# Mutating a minibinder against NIF3

The target was NGG1p interacting factor NIF3, from Cellvibrionales.

Target sequence: MNLDPDTLKLVVFVPESHKESVKSSAFAAGAGQQDEYEQCCWETKGRGQFLPSPETNPFCGSKNNLNHVIEYRIEMLCPIATVKRVAQAIINAHPYESVPFEFLPLYKT

Starting binder: SRAVRNGQFQLLNEFHALPEDDIAGQEAVIRRLTAYYEAHKGGLNEFDHEAYEDALAKFERHRRLYQ

Modelled complex:
């Protein structure tokens, strides 16, 4: 397997209200560096959806529990050495209790 | 206070979902957001404070563009 031994790709989903805070927190913790460039990232606006599990059954006779949320997918490179610090930084900045992010391995050619 | 953060977050979502030229709608949500913020800001963190300030700044920019 030809994985990059030094770098992962961070992917995080965040509402607009906290998008800049999450980005700047990740940058300050060491993510987003690429050669001589800093604060490197890609963001795209999208619509997520979720259906709450049946245990949260709607109380007021609601039948329409499918929820949509406008959010941004933020992508940036992250050195493996800083992954724990970056993860904690985005958790602290993010409005959700359970923060939707992943660190993806990269294929190195 | 997770519940407090969630309350502010819901109002922030309402604001950001409005069309940028819907100044009256934005103002109505901003008034509710400000009342909530002043009543509960002790339960918010520094990023929640930043999110509030950013919403105010965005509303002001929209007013200048569309009023």
């Amino acid at each position: 397997m030809n994985l990059d031994p030094d770098t992962l790709k961070l992917v995080v989903f965040v509402p607009e209200s906290h998008k800049e805070s999450v980005k700047s927190s990740a940058f300050a913790a060491g993510a987003g560096q690429q050669d001589e460039y800093e604060q490197c990232c890609w963001e795209t606006k999208g619509r997520g959806q979720f259906l709450p599990s049946p245990e949260t059954n709607p109380f007021c006779g609601s039948k329409n529990n499918l929820n949509h949320v406008i959010e941004y997918r933020i992508e940036m490179l992250c050195p493996i050495a800083t992954v724990k610090r970056v993860a904690q930084a985005i958790i602290n900045a993010h409005p959700y209790e359970s923060v939707p992010f992943e660190f993806l391995p990269l294929y190195k050619t | 206070s997770r519940a407090v953060r969630n309350g502010q977050f819901q109002l922030l979502n309402e604001f950001h979902a409005l069309p940028e030229d819907d100044i009256a709608g934005q103002e109505a949500v901003i008034r509710r957001l400000t009342a909530y913020y002043e009543a509960h800001k002790g339960g918010l963190n520094e990023f929640d404070h930043e999110a509030y300030e950013d919403a105010l700044a965005k509303f002001e920019r929209h007013r200048r563009l569309y009023q």

All structures and binding outcomes described here were computed rather than measured.

## Round 1: R5Y and F47V

In the binder's first helix, R5 hydrogen-bonded to the backbone of target H94, while F47 in helix 3 rested against target S21, N92 and A93. Changing them to tyrosine and valine gave a large predicted loss, with no reliable pose. Lost hydrogen bonding and reduced packing may both have contributed.

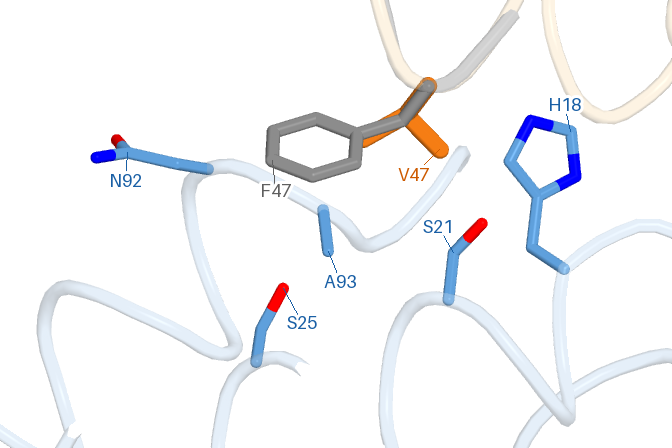
F47V laid onto the earlier pose near target S21, N92 and A93, with the old side chain gray, the new one orange and target residues blue. Each close-up shows one of several predicted models, with close polar atoms joined by dashes; only those that persist from model to model count as bonds in the text.

## Round 2: D54L

Leucine replaced D54, a helix 3 residue with no steady hold on the target. The mutation was predicted to strengthen binding greatly, and this became the best design so far. L54 packed against target E20, so the benefit probably came from adding contact while removing a negative charge near that glutamate.

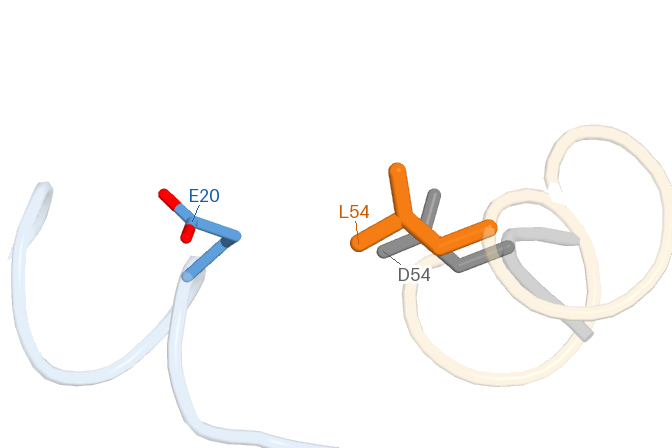
D54L beside target E20.

## Round 3: H16E and E50D

H16 in helix 1, which lay against target E16 and S17, became glutamate. E50 in helix 3, hydrogen-bonded to target S21, became aspartate. The pair came out far behind in the prediction. Although binder R5 gained a hydrogen bond to the target's H94 backbone, the new glutamate sat close to target E16, suggesting repulsion, and the shorter D50 hardly reached S21.

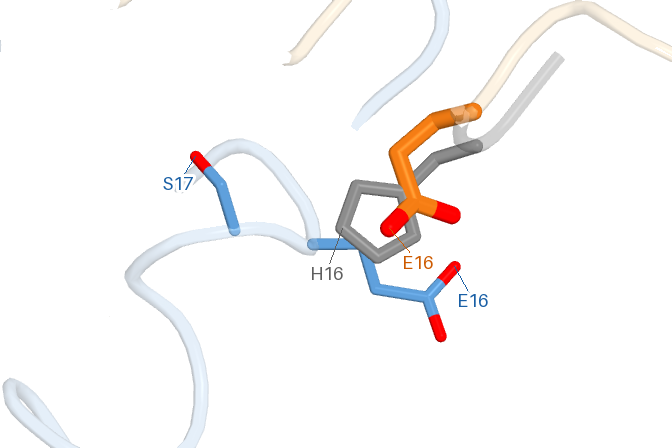
H16E with target E16 and S17.

## Round 4: N13D

N13 in helix 1 only grazed target P15. Swapping it for aspartate was computed to be unfavorable. D13 made no lasting target contact, while binder R5 gained a bond to the target's H94 backbone and binder E50 packed against target S21. These contacts did not readily explain the loss.

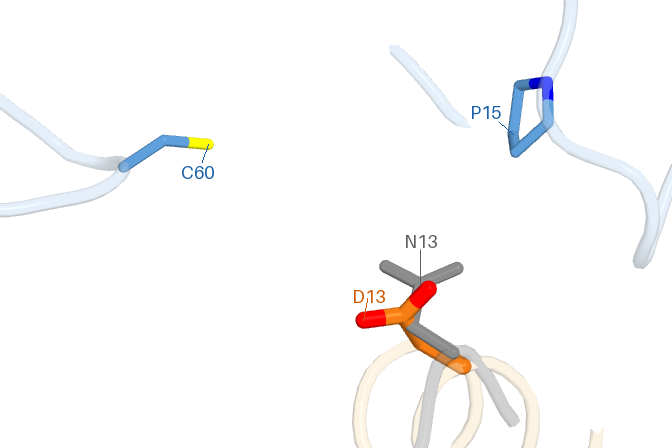
N13D near target P15 and C60.

## Round 5: H16R and F47Y

Arginine took the place of H16 beside target E16 and S17, and tyrosine replaced F47 against target S21, N92 and A93. Together they were predicted to impair binding severely. The binder could not be placed with confidence; perhaps one or both larger side chains fitted poorly.

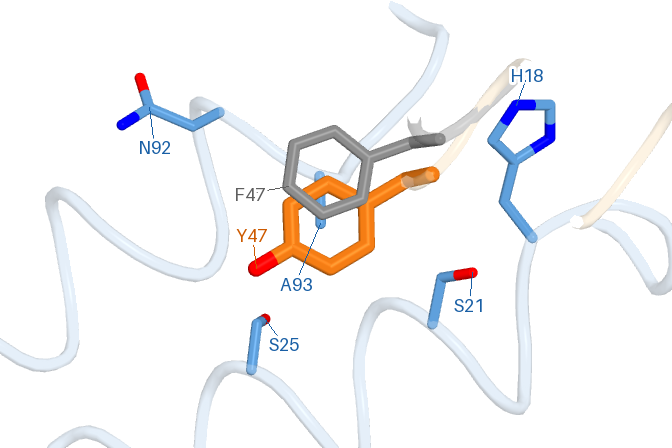
F47Y with target S21, N92 and A93.

## Round 6: L12E and K58R

This round put glutamate at L12, which touched target S17 from helix 1, and arginine at K58, which formed a salt bridge from helix 3 to target E16. A large predicted loss followed, and no dependable pose emerged. Arginine preserved the positive charge, making L12E the likelier cause on chemical grounds.

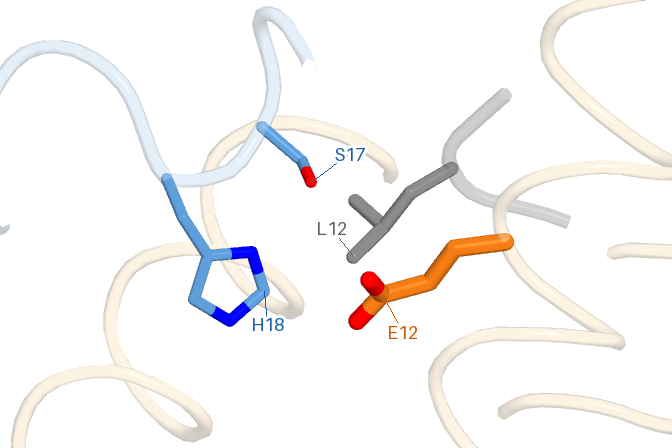
L12E near target S17 and H18.

## Round 7: R2Y

Early in helix 1, R2 hydrogen-bonded to the backbone of target P95 and leaned on target E97. Tyrosine here was predicted to weaken binding sharply. Y2 packed against target F59 and E97, which apparently could not make up for losing the backbone bond and a positive charge near E97.

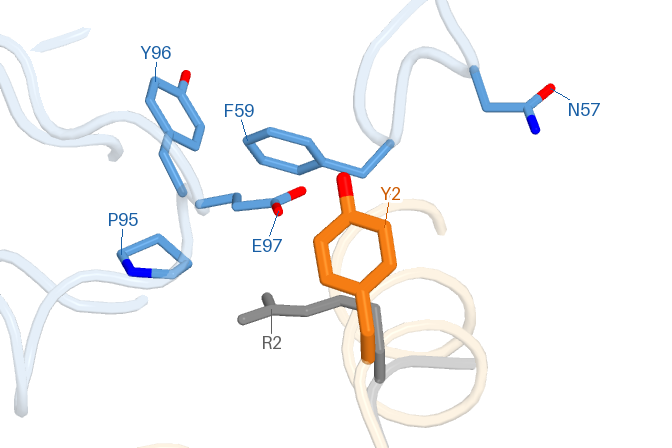
R2Y among target F59, P95 and E97.

## Round 8: F9S and E50N

F9 in helix 1 nestled against target P15, P95 and Y96, and binder E50 bonded to target S21. With serine and asparagine in their places, the design fell far behind in the prediction and had no convincing pose. Aromatic rings pack well on proline, so losing F9 was plausibly costly, though E50N may have shared the blame.

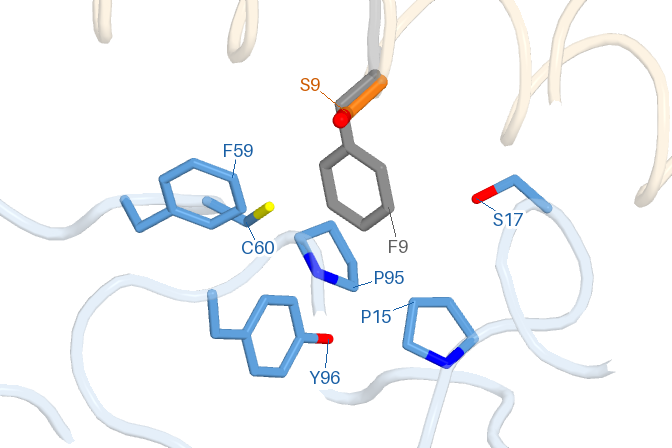
F9S laid onto the earlier pose near target P15, P95 and Y96.

## Round 9: F47D and E50M

Aspartate replaced the F47 ring lying on target S21, N92 and A93, and methionine replaced E50, the hydrogen-bond partner of S21. The combination was computed to be highly unfavorable. The binder shifted, with D47 touching S21 and A93 and M50 just brushing S21. Losing the ring, the hydrogen bond or both may have unseated helix 3.

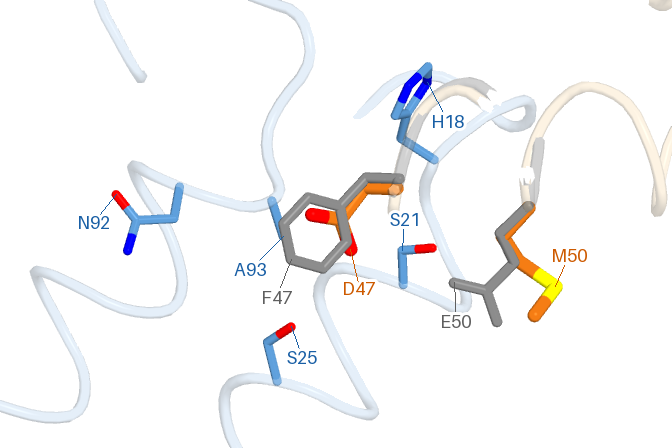
F47D and E50M with target S21, N92 and A93.

## Round 10: D48K

D48 in helix 3 hydrogen-bonded to target H18. Reversing its charge with lysine produced a large predicted loss and left the binding pose uncertain. A short carboxylate can accept a hydrogen bond from histidine, a role the long, positive lysine presumably could not fill.

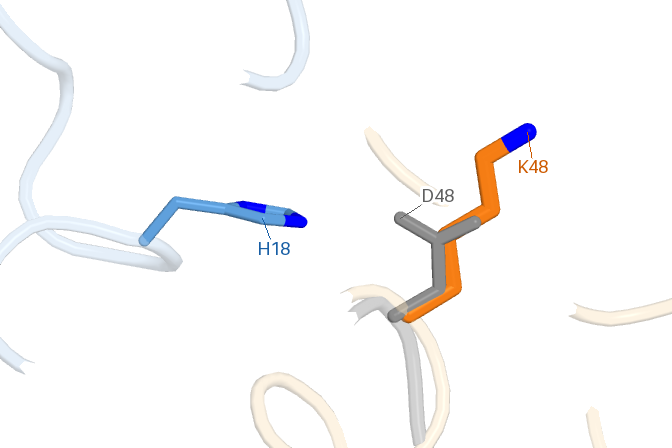
D48K laid onto the earlier pose beside target H18.

## Round 11: L12E

The leucine against target S17 again became glutamate, this time alone. The mutation was predicted to impair binding greatly, so it did not need K58R to do harm. E12 still touched S17, suggesting that the cost lay in partly burying a charge where a hydrophobic side chain had been.

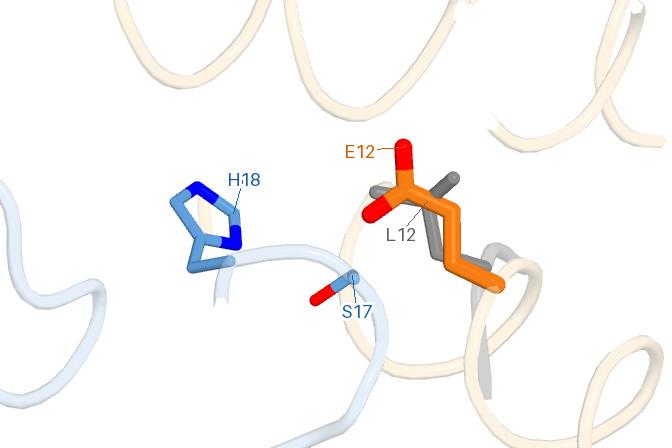
L12E with target S17 and H18.

## Round 12: N13Q and F47H

N13, in glancing contact with target P15, became glutamine, and F47, against target S21, N92 and A93, became histidine. The pair came out ahead in the prediction and joined D54L in the best design so far.

Q13 still only skimmed P15. H47 kept the packing on S21 and A93 and added a hydrogen bond to S21. Elsewhere, binder R5 bonded to the target's H94 backbone and binder E50 gained packing on S21. A ring able to hydrogen-bond may have suited this partly polar patch, but neither mutation was tested alone.

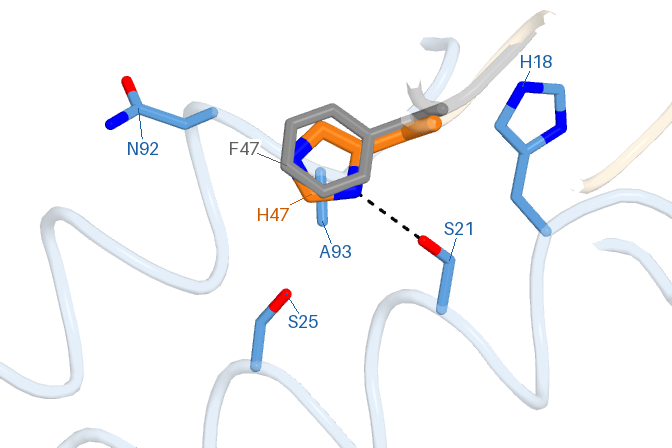
F47H with target S21, N92 and A93.

## Round 13: A51E and K58L

In helix 3, glutamate replaced the small A51, tucked against target S17 and H18, and leucine replaced K58, the salt-bridge partner of target E16. Predicted binding weakened drastically, with no trustworthy pose. Crowding at position 51 and loss of the charge pair were both plausible causes.

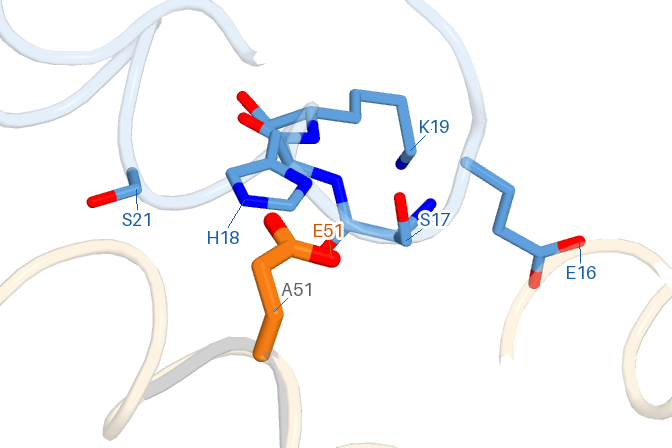
A51E laid onto the earlier pose near target S17 and H18.

## Round 14: H16E and L54E

H16, against target E16 and S17, and L54, against target E20, both became glutamate. This was computed to be strongly unfavorable. Position 16 again brought a like charge up to target E16, and E54 made no steady contact. The target's acidic patch seemed to reject added negative charge.

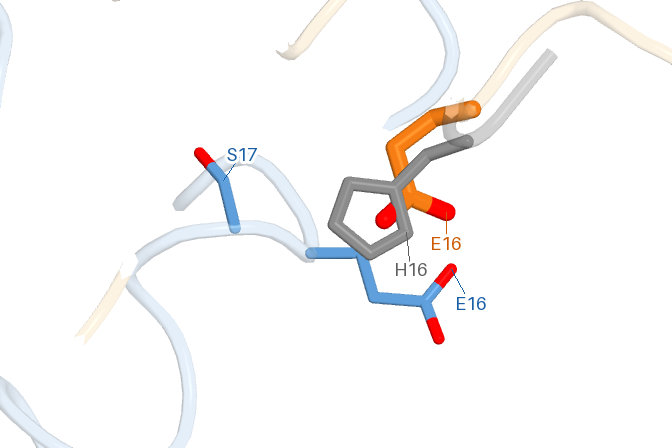
H16E beside target E16 and S17.

## Round 15: R5E and H16Y

Glutamate replaced R5, which bonded to the backbone of target H94, and tyrosine replaced H16 next to target E16 and S17. The result was a large predicted loss without a well-defined pose. Glutamate cannot donate arginine's hydrogen bond, which offered one explanation, although the tyrosine's share was unknown.

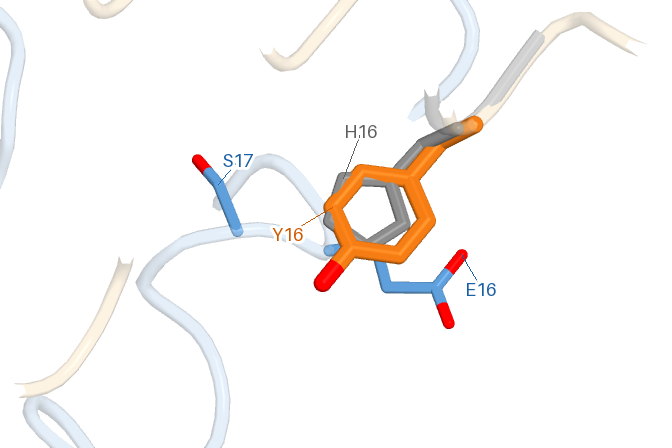
H16Y laid onto the earlier pose near target E16 and S17.

## Round 16: R2T

R2, which reached the target's P95 backbone and E97, was shortened to threonine. The variant came out behind in the prediction. T2 hydrogen-bonded to E97, apparently an incomplete substitute for arginine's backbone bond and charge.

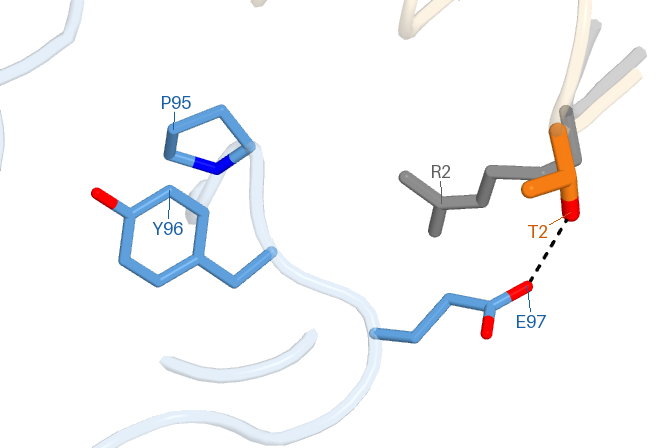
R2T with target P95, Y96 and E97.

## Round 17: R2Q and H16Y

Glutamine stood in for R2 at target P95 and E97, and tyrosine for H16 at target E16 and S17. These mutations were predicted to weaken binding. Q2 touched E97 but lacked the P95 bond, a likely cost, while Y16 kept histidine's packing partners. That the tyrosine could fit here pointed toward R5E as the main problem in round 15.

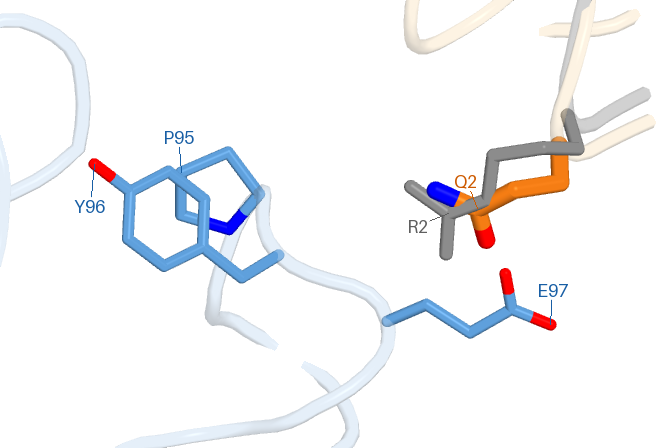
R2Q near target P95, Y96 and E97.

## Round 18: Q13M

Q13, at the fringe of target P15, became methionine. The change was computed to be unfavorable, and M13 found no stable target contact. A neutral polar side chain may have suited this edge better, though such faint contacts explained little.

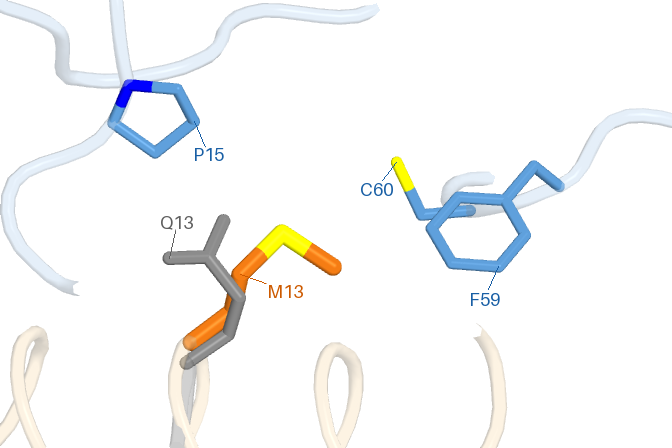
Q13M near target P15, F59 and C60.

## The final design: N13Q, F47H and D54L

The best design overall came from round 12. It finished far ahead of the start in the prediction, with a confidently modelled interface.

Final binder: SRAVRNGQFQLLQEFHALPEDDIAGQEAVIRRLTAYYEAHKGGLNEHDHEAYELALAKFERHRRLYQ

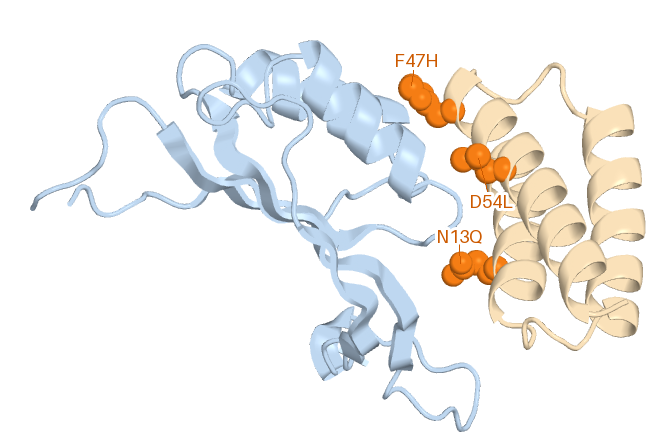
The final complex, with the target pale blue, the binder pale orange and side chains that differ from the start as orange spheres.

## What this target wants from a binder

On helix 1, the predictions favored arginines at positions 2 and 5 to reach the backbone of target P95 and H94, an aromatic F9 against target P15, P95 and Y96, a hydrophobic L12 on target S17, and H16 beside target E16. On helix 3, they favored D48 bonding to target H18, E50 bonding to target S21, a small A51, L54 against target E20 and a positive K58 opposite target E16. H47, also bonding to S21, was favored together with Q13. Support for binder positions 5, 9, 16, 47, 50, 51 and 58 came only from paired mutations and modelled contacts.

The predictions argued against acidic side chains at binder positions 12, 13 and 54, and probably 16. They also disfavored lysine at 48 and every replacement tried for R2, each of which gave up its backbone hydrogen bond.